Designing a Minibinder for an Fe2OG Dioxygenase Domain from Sphingomonadales

The binder in this study covers a patch of the target built entirely from loops: the first few residues of the chain, the last few, and two stretches from the middle. The target is an Fe2OG dioxygenase domain-containing protein from Sphingomonadales, a member of a family of enzymes that use iron and 2-oxoglutarate to oxidize their substrates. The binder is a 68-residue minibinder. Every structure and every change in binding described here was computed by a structure prediction model, and none was measured in a laboratory.

Target sequence: MKNVWEVWTSAFTDAECDAIVKRAESYSEQDATIGFSGNLRSDLGYRTSTVRWLDAAREKDIVSRIMDFVRPSNRTNFGVEIDAPYELQFTEYRATNKGHYDWHQDVWLESPRPYARKLSVVVQLSQAQDYKGGEFEFFGLANPGETFLPRGSLLIFPSFLQHRVLPVLDGTRRSLVTWVEGPNWR
Starting design: MKYLVFFILVQLEDGDIRLYVIKKEDDENAEEKALEELKERIKEEGLDPDKVKIIAFTFMVDENFEVR

Predicted complex (target, then binder):
Amino acid sequence: MKNVWEVWTSAFTDAECDAIVKRAESYSEQDATIGFSGNLRSDLGYRTSTVRWLDAAREKDIVSRIMDFVRPSNRTNFGVEIDAPYELQFTEYRATNKGHYDWHQDVWLESPRPYARKLSVVVQLSQAQDYKGGEFEFFGLANPGETFLPRGSLLIFPSFLQHRVLPVLDGTRRSLVTWVEGPNWR
Amino acid sequence: MKYLVFFILVQLEDGDIRLYVIKKEDDENAEEKALEELKERIKEEGLDPDKVKIIAFTFMVDENFEVR
């Protein structure tokens, strides 16, 4: 691969981002957890955010739009074995509780399916002027920075990369997150 | 049995980036053994291990790596 992560600028329009936010409002909000299914926990020092789990089987238009960017990036750069995303997470980081997510990886090796998270995808849903802080960072790598700042930008990276979200200092940072799954890492 | 699965990104002199996934038994020497295997695989690919750069080095614990 030539890039450890890729950003598609203007992947989603403002109207598409508004539609995603509106669809997310129909799903229950809950405090974010860490871990995997069957061993979830809450640790506000490590992660402070709220999530809404969208039904990926019902939100096929959103999934299809995301995959329109993932497949070319995978073909030309990442070259990993992928199948499909099975989860859609709408995430909010709020300044009111210093919303953040400390250093973590998205990959896990214990799953009820013979699949692993391969490529992580983050769609920026907030306008840059609507919040402060909440920067996305990779551990020991070049960060997306201003390239990922515009609303509707789509970030793709291998799910094993360590990353964090710095505390939101003002406003609210919204994102749509999914993980494209595939055969276990080899 | 516990395993560590290492994810290692290596940048070549031409800027190309290669991923190495290396599984080792979880013991006190697992990291050293993973780095030894990395060097061997780099040599097998016709590259000089001293001319590449490790740009990411991370691992996960896998208590059940095999599919159930």

On the target, the patch had a greasy, aromatic center in F160 and W185, a hydrophobic edge at V107 and L109, and a more polar rim that included K2, N3, Q105, E110 and R186. The starting binder met it with three strands. F7 and L19 both packed against F160 and W185, while L9 packed on V4 and F160. I17 lay on M1 and V4 and also formed a backbone-to-backbone hydrogen bond with M1. V21 covered W185 and R186. On the third strand, T58 hydrogen-bonded to Q105 and packed on F160, and M60 packed on V107 and L109. One feature looked unfavorable: the binder's E63 sat near the target's E110, placing two negative charges close together.

The first variant combined I17->L + V67->A. It was predicted to bind worse than the starting design, which remained the running best. L17 kept the backbone hydrogen bond to M1 and the packing on M1 and V4, and position 67, in a loop, had no steady target contact before or after. The visible loss was next door, where L9 no longer packed on V4 or F160. The altered side-chain shape at 17 may have disturbed that neighbor, though the two swaps were not separated.

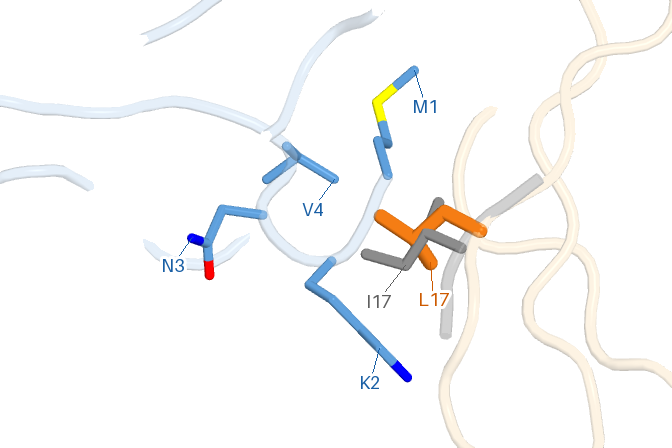
Close-up of I17->L with target residues M1, K2, N3 and V4; the old side chain is gray, the new one orange and the target's residues blue. Each close-up shows one of several predicted models, with close polar atoms joined by dashes; the text goes by what most predictions agree on, which may be fewer bonds.

Next came D14->I + D16->Q, at two acidic residues close to the target's first residues. The pair was predicted to destabilize the complex severely, and neither swap was kept. In the running best, D14 lightly touched K2, and D16 lightly touched M1 and K2. With both changed, the model could no longer place the binder with confidence, so no new contacts can be read. Losing two negative charges near the positively charged K2 is a plausible reason.

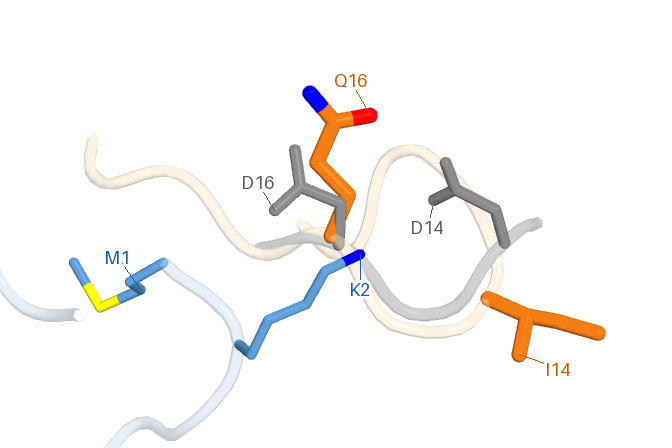
Close-up of D14->I + D16->Q, laid onto the earlier design's pose, with target residues M1 and K2.

I17->L was then tried with a different partner, E63->R. This variant underperformed the running best in silico, and the starting design stayed in place. R63 removed the like-charge pairing with E110 and lightly touched F36, L109 and E110. L17 even spread its packing to K2 and N3. But the whole pose shifted, and L9 again lost V4 and F160. Relieving the charge clash did not make up for the rest, whichever swap was responsible.

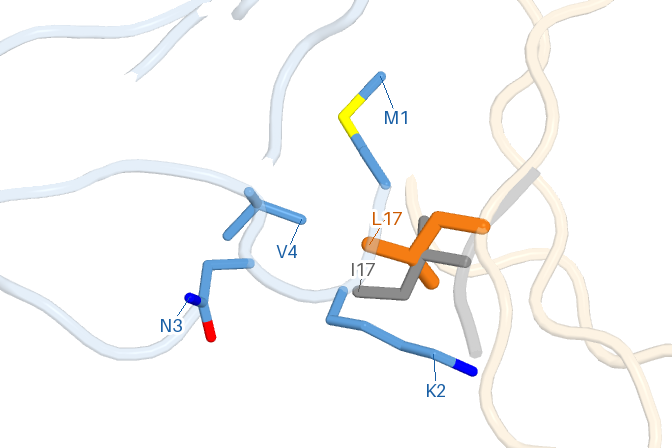
Close-up of I17->L, from the variant that also carried E63->R, with target residues M1, K2, N3 and V4.

I17->V was tested alone. It was predicted to bind more weakly, so I17 stayed. Valine is only one carbon smaller than isoleucine, and V17 kept both the backbone hydrogen bond to M1 and the packing on M1 and V4. The pose nevertheless shifted. A slightly poorer fill of this spot is a possible cause, but the listed contacts do not show it.

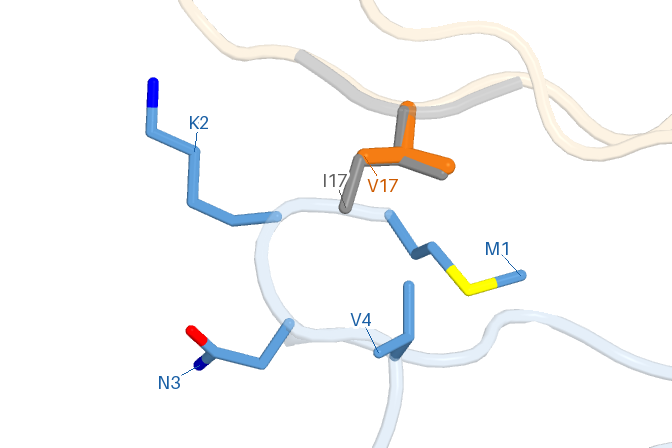
Close-up of I17->V with target residues M1, K2, N3 and V4.

L9->F + L19->M changed two leucines that both packed on F160. The variant came out far behind in the prediction and was set aside. L9 had also covered V4, and L19 had also covered W185. The model found no trustworthy placement for the changed binder. Both new side chains are hydrophobic, so the trouble was probably one of size or shape rather than polarity.

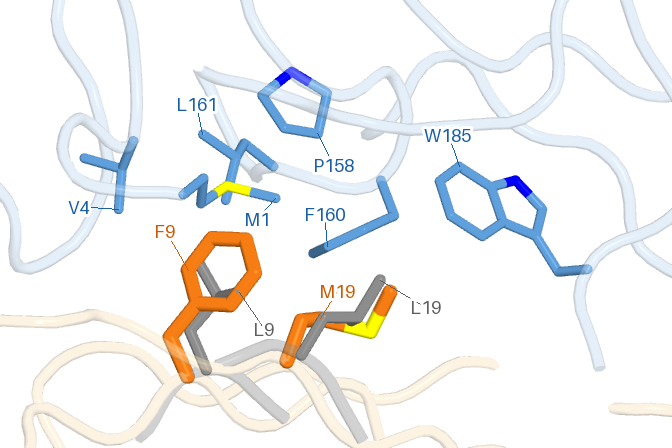
Close-up of L9->F + L19->M with target residues M1, V4, P158, F160, L161 and W185.

I17->R + V67->G put a long, charged side chain where isoleucine had packed on M1 and V4. It was predicted to bind far more weakly, and the running best was unchanged. The binder's position became uncertain, so the fate of the hydrogen bond to M1 cannot be judged. A positive charge is a poor match for a hydrophobic contact, and it would also sit near K2. V67 had made no steady contact, but its swap was not tested separately here.

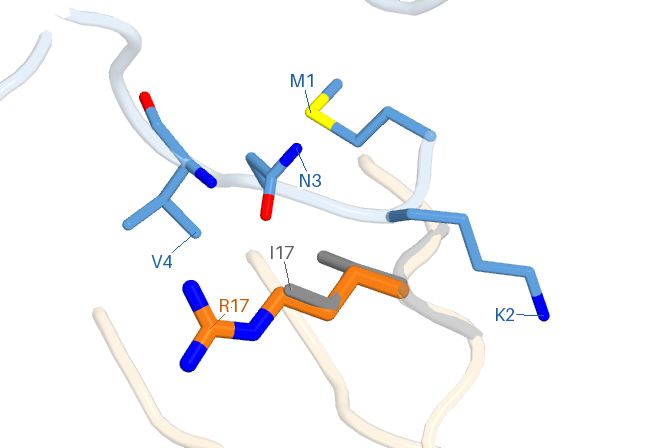
Close-up of I17->R, laid onto the earlier design's pose, with target residues M1, K2, N3 and V4.

L9->F returned, this time with I17->A. The complex was predicted to be much less stable, and neither swap was carried forward. L9 had packed on V4 and F160, I17 on M1 and V4, so both swaps fell around the start of the target chain. Again no reliable pose emerged. Alanine offers much less hydrophobic surface than isoleucine, which may have contributed, but the pair cannot be untangled.

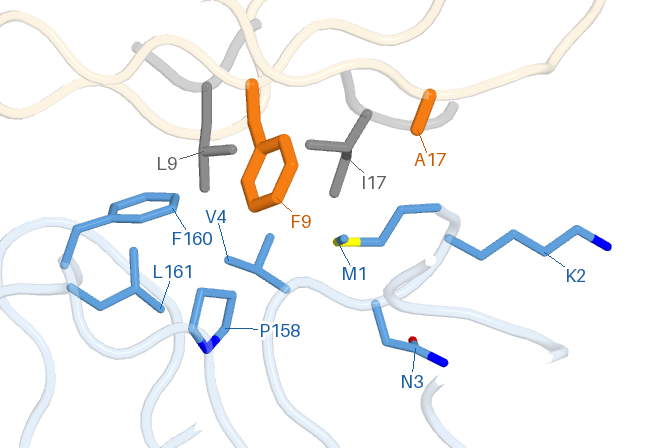
Close-up of L9->F + I17->A with target residues M1, K2, N3, V4, P158, F160 and L161.

L9->D + D16->S came next. It underperformed by a wide margin in silico, leaving the running best as it was. The first swap placed a negative charge where leucine had packed on V4 and F160, and the second removed one that had lightly touched M1 and K2. The predicted placement fell apart. Burying a charge against hydrophobic residues is costly, which is the likelier part of the explanation.

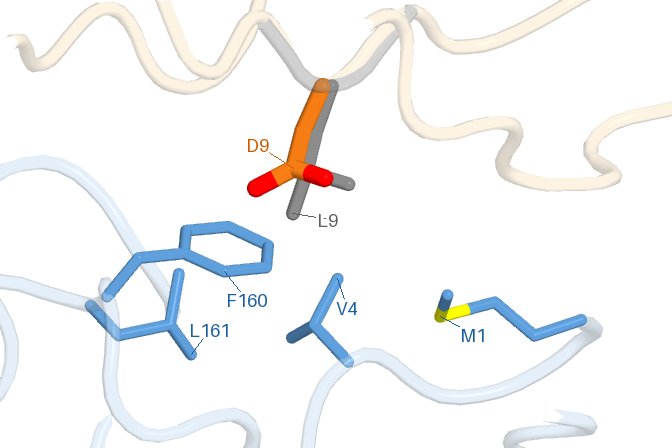
Close-up of L9->D, laid onto the earlier design's pose, with target residues V4, F160, L161 and M1.

F7->N + I55->M altered a central aromatic residue and a more peripheral one. The variant was predicted to bind far worse and was not kept. F7 had packed on F160 and W185, whereas I55 had only lightly touched V4, G140 and L141. The model lost confidence in the arrangement. Asparagine is small and polar, a weak substitute for an aromatic ring against two aromatic neighbors.

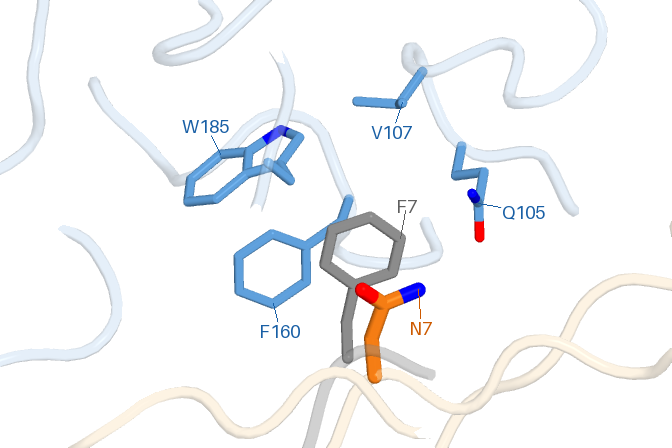
Close-up of F7->N with target residues Q105, V107, F160 and W185.

D14->N + F59->M produced essentially no change in predicted binding, and the running best was retained. N14 still touched K2 lightly, and M59 still touched Q105 lightly, just as the original residues had. Elsewhere there was a trade: D16 gained packing and a salt bridge with K2, while T58 lost its hydrogen bond to Q105 and its packing on F160. These changes may have offset each other.

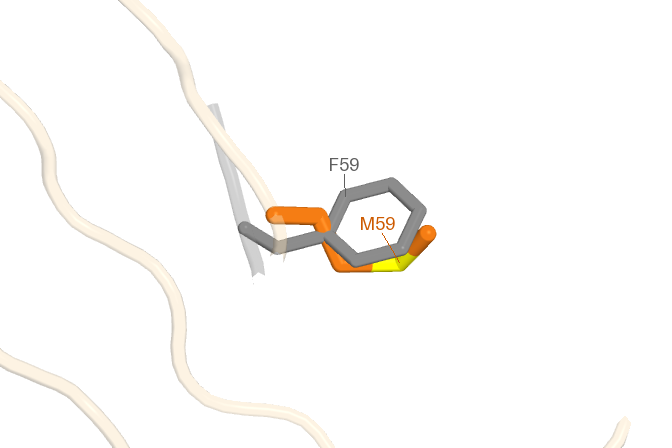
Close-up of F59->M, with no target residue close enough to be drawn.

F59->S + F65->Y revisited position 59 with a small polar side chain and added a hydroxyl at 65. This variant outperformed the starting design in silico and became the running best, so both swaps were carried forward. S59 still made only a light contact with Q105. Y65 lost the light touches that F65 had made with N184 and W185. The contacts at these two positions do not explain the gain, and the pair does not show which swap mattered.

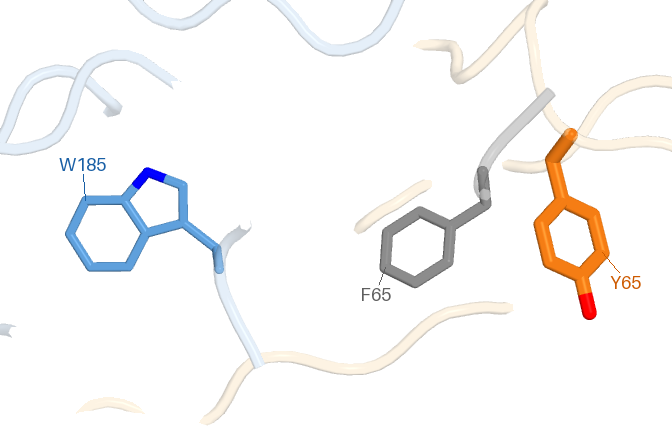
Close-up of F65->Y with target residue W185.

V67->I, tested alone on this new background, came out level in the prediction, and V67 stayed. Neither valine nor isoleucine made a steady target contact, which fits a neutral result. The one listed difference was that E63 no longer sat close to E110.

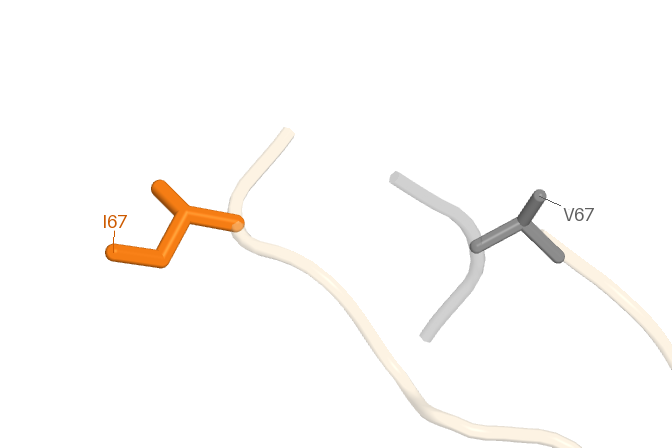
Close-up of V67->I, with the old binder laid onto the new pose and no target residue close enough to be drawn.

F7->Y + D16->E made two chemically modest changes. The variant was nonetheless predicted to bind far more weakly, and it was dropped. In the running best, F7 packed on V107, F160 and W185, and the side chain of D16 hydrogen-bonded to the backbone of M1. With both altered, no dependable pose remained. Y7 adds a polar hydroxyl in a hydrophobic setting, and E16 is longer than aspartate; either could have done harm.

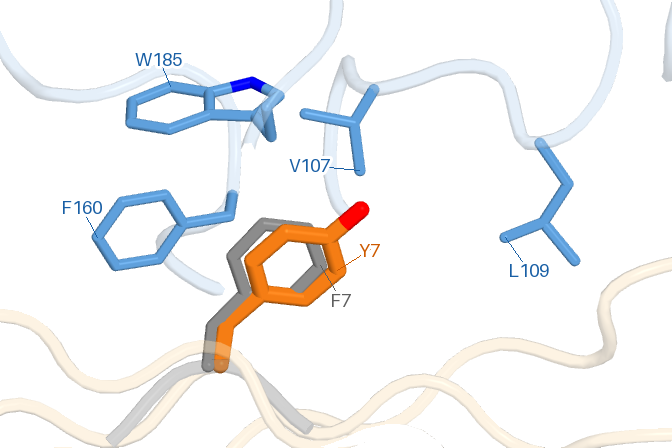
Close-up of F7->Y with target residues V107, L109, F160 and W185.

I17->F + D62->M was predicted to destabilize the complex strongly, so the running best stood. Here the binder did keep a readable pose. F17 retained the backbone hydrogen bond to M1 and packed on K2, N3 and V4, but lost its packing on M1. M62 touched L109 and S111 only lightly, where D62 had packed on L109. L9 lost F160, and D16 lost its hydrogen bond to M1's backbone. New contacts, including a D16 salt bridge with K2, did not compensate. The bulk of phenylalanine may have displaced its neighbors.

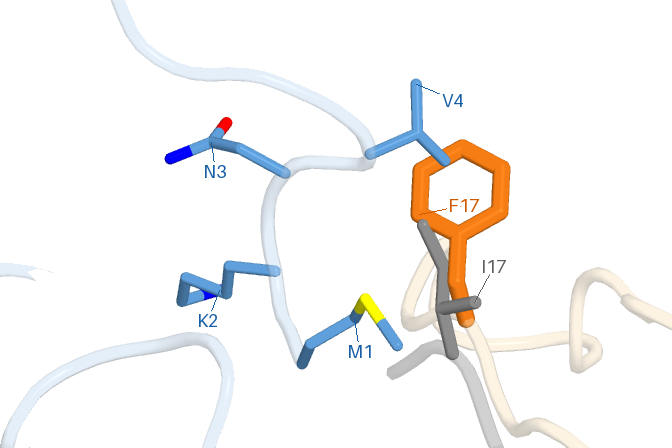
Close-up of I17->F with target residues M1, K2, N3 and V4.

F7->Y was then isolated. On its own it was predicted to bind far worse, and F7 was kept. The contacts with V107, F160 and W185 could no longer be read with confidence. Since the swap adds just one hydroxyl, the likeliest reason is that this hydrophobic pocket has no good place for a polar group.

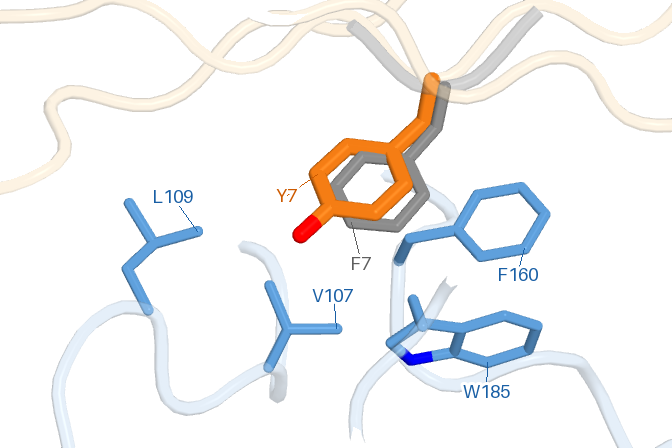
Close-up of F7->Y as a single swap, with target residues V107, L109, F160 and W185.

D62->S + V67->I was predicted to bind more tightly than the running best and replaced it, with both swaps carried forward. D62 had packed on L109; S62 kept that packing and added a side-chain hydrogen bond to L109's backbone. I67 now packed on R186. Y65 gained packing on L109 and N184, M60 gained Q105, and E63 no longer sat near E110, although F7 lost V107. V67->I alone had been neutral on the same background, so D62->S, or the two together, probably accounts for the gain.

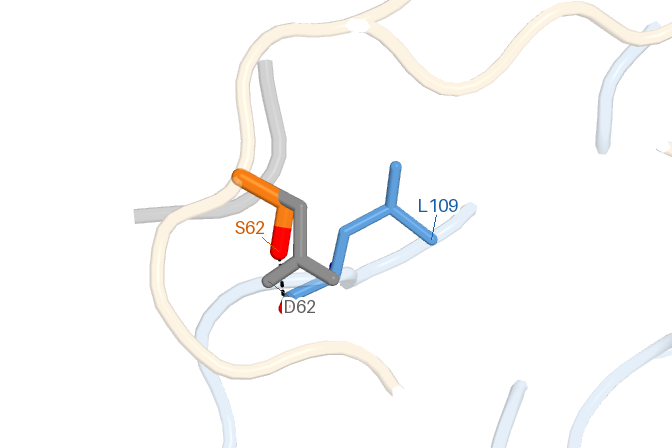
Close-up of D62->S with target residue L109.

S59->Y put an aromatic ring back at position 59. It came out behind in the prediction, and S59 remained. Both residues touched Q105 only lightly, so the contacts do not explain the loss.

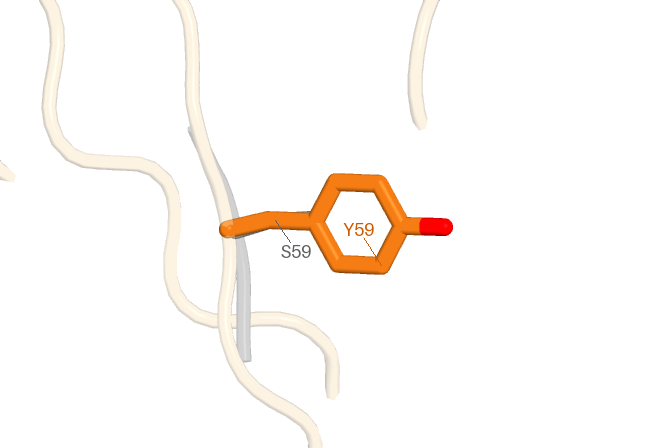
Close-up of S59->Y, with no target residue close enough to be drawn.

M60->A trimmed a long side chain to a single methyl group. The variant was predicted to stabilize the complex relative to the running best and took its place. A60 kept its packing on L109 but gave up Q105 and V107. In exchange, F7 packed on V107 again, and the backbone of S59 formed a hydrogen bond to Q105. The smaller side chain may have let these neighbors settle closer.

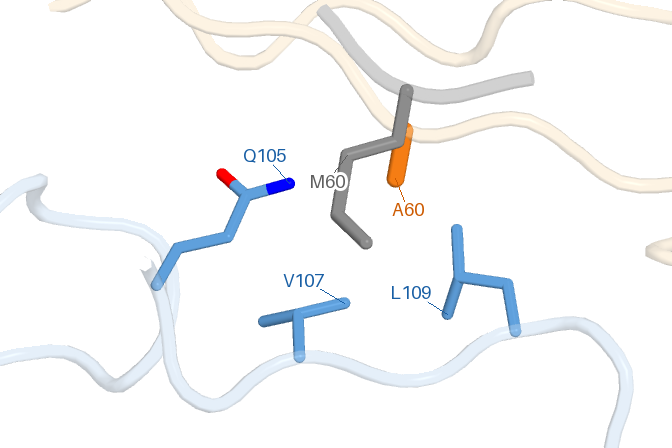
Close-up of M60->A with target residues Q105, V107 and L109.

This last variant was the best overall, and it was predicted to bind far better than the starting design. It carried F59->S, F65->Y, D62->S, V67->I and M60->A.

Final design: MKYLVFFILVQLEDGDIRLYVIKKEDDENAEEKALEELKERIKEEGLDPDKVKIIAFTSAVSENYEIR

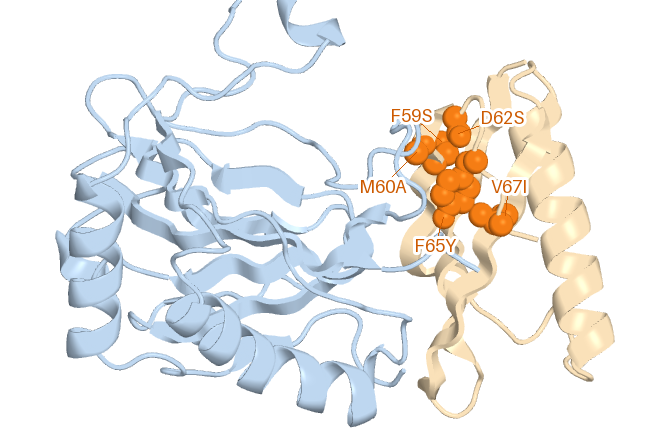
The whole final complex, with the target in pale blue, the binder in pale orange and the side chains that differ from the start as orange spheres.

For this target, the predictions favor a hydrophobic core left largely as it was. Position 7 needs phenylalanine against V107, L109, F160 and W185: tyrosine alone cost a great deal, and asparagine failed in a pair. Position 17 favors isoleucine beside M1 and V4. Valine alone was worse, and leucine, alanine, arginine and phenylalanine all lost in combinations. Leucine at 9 and 19 also looks worth keeping, and a charge at 9 looks risky, though those positions were only changed alongside others. Aspartate at 16, which hydrogen-bonds to the backbone of M1, lost in every pair that replaced it, so keeping it is sensible but not proven.

The third strand and the loop after it gave more room for improvement. Near L109 and Q105, the predictions favor small side chains: alanine at 60, supported by a single swap, and serine at 59, where tyrosine was worse. Serine at 62 probably helps through its hydrogen bond to L109's backbone. Tyrosine at 65 ended up packed on L109, N184 and W185 and hydrogen-bonded to W185's backbone, though its own share of the gain was never isolated. Isoleucine at 67 appears tolerated rather than essential. What the predictions warn against most clearly is adding polarity at position 7, reshaping position 17, and assuming that a larger side chain will bring a better contact.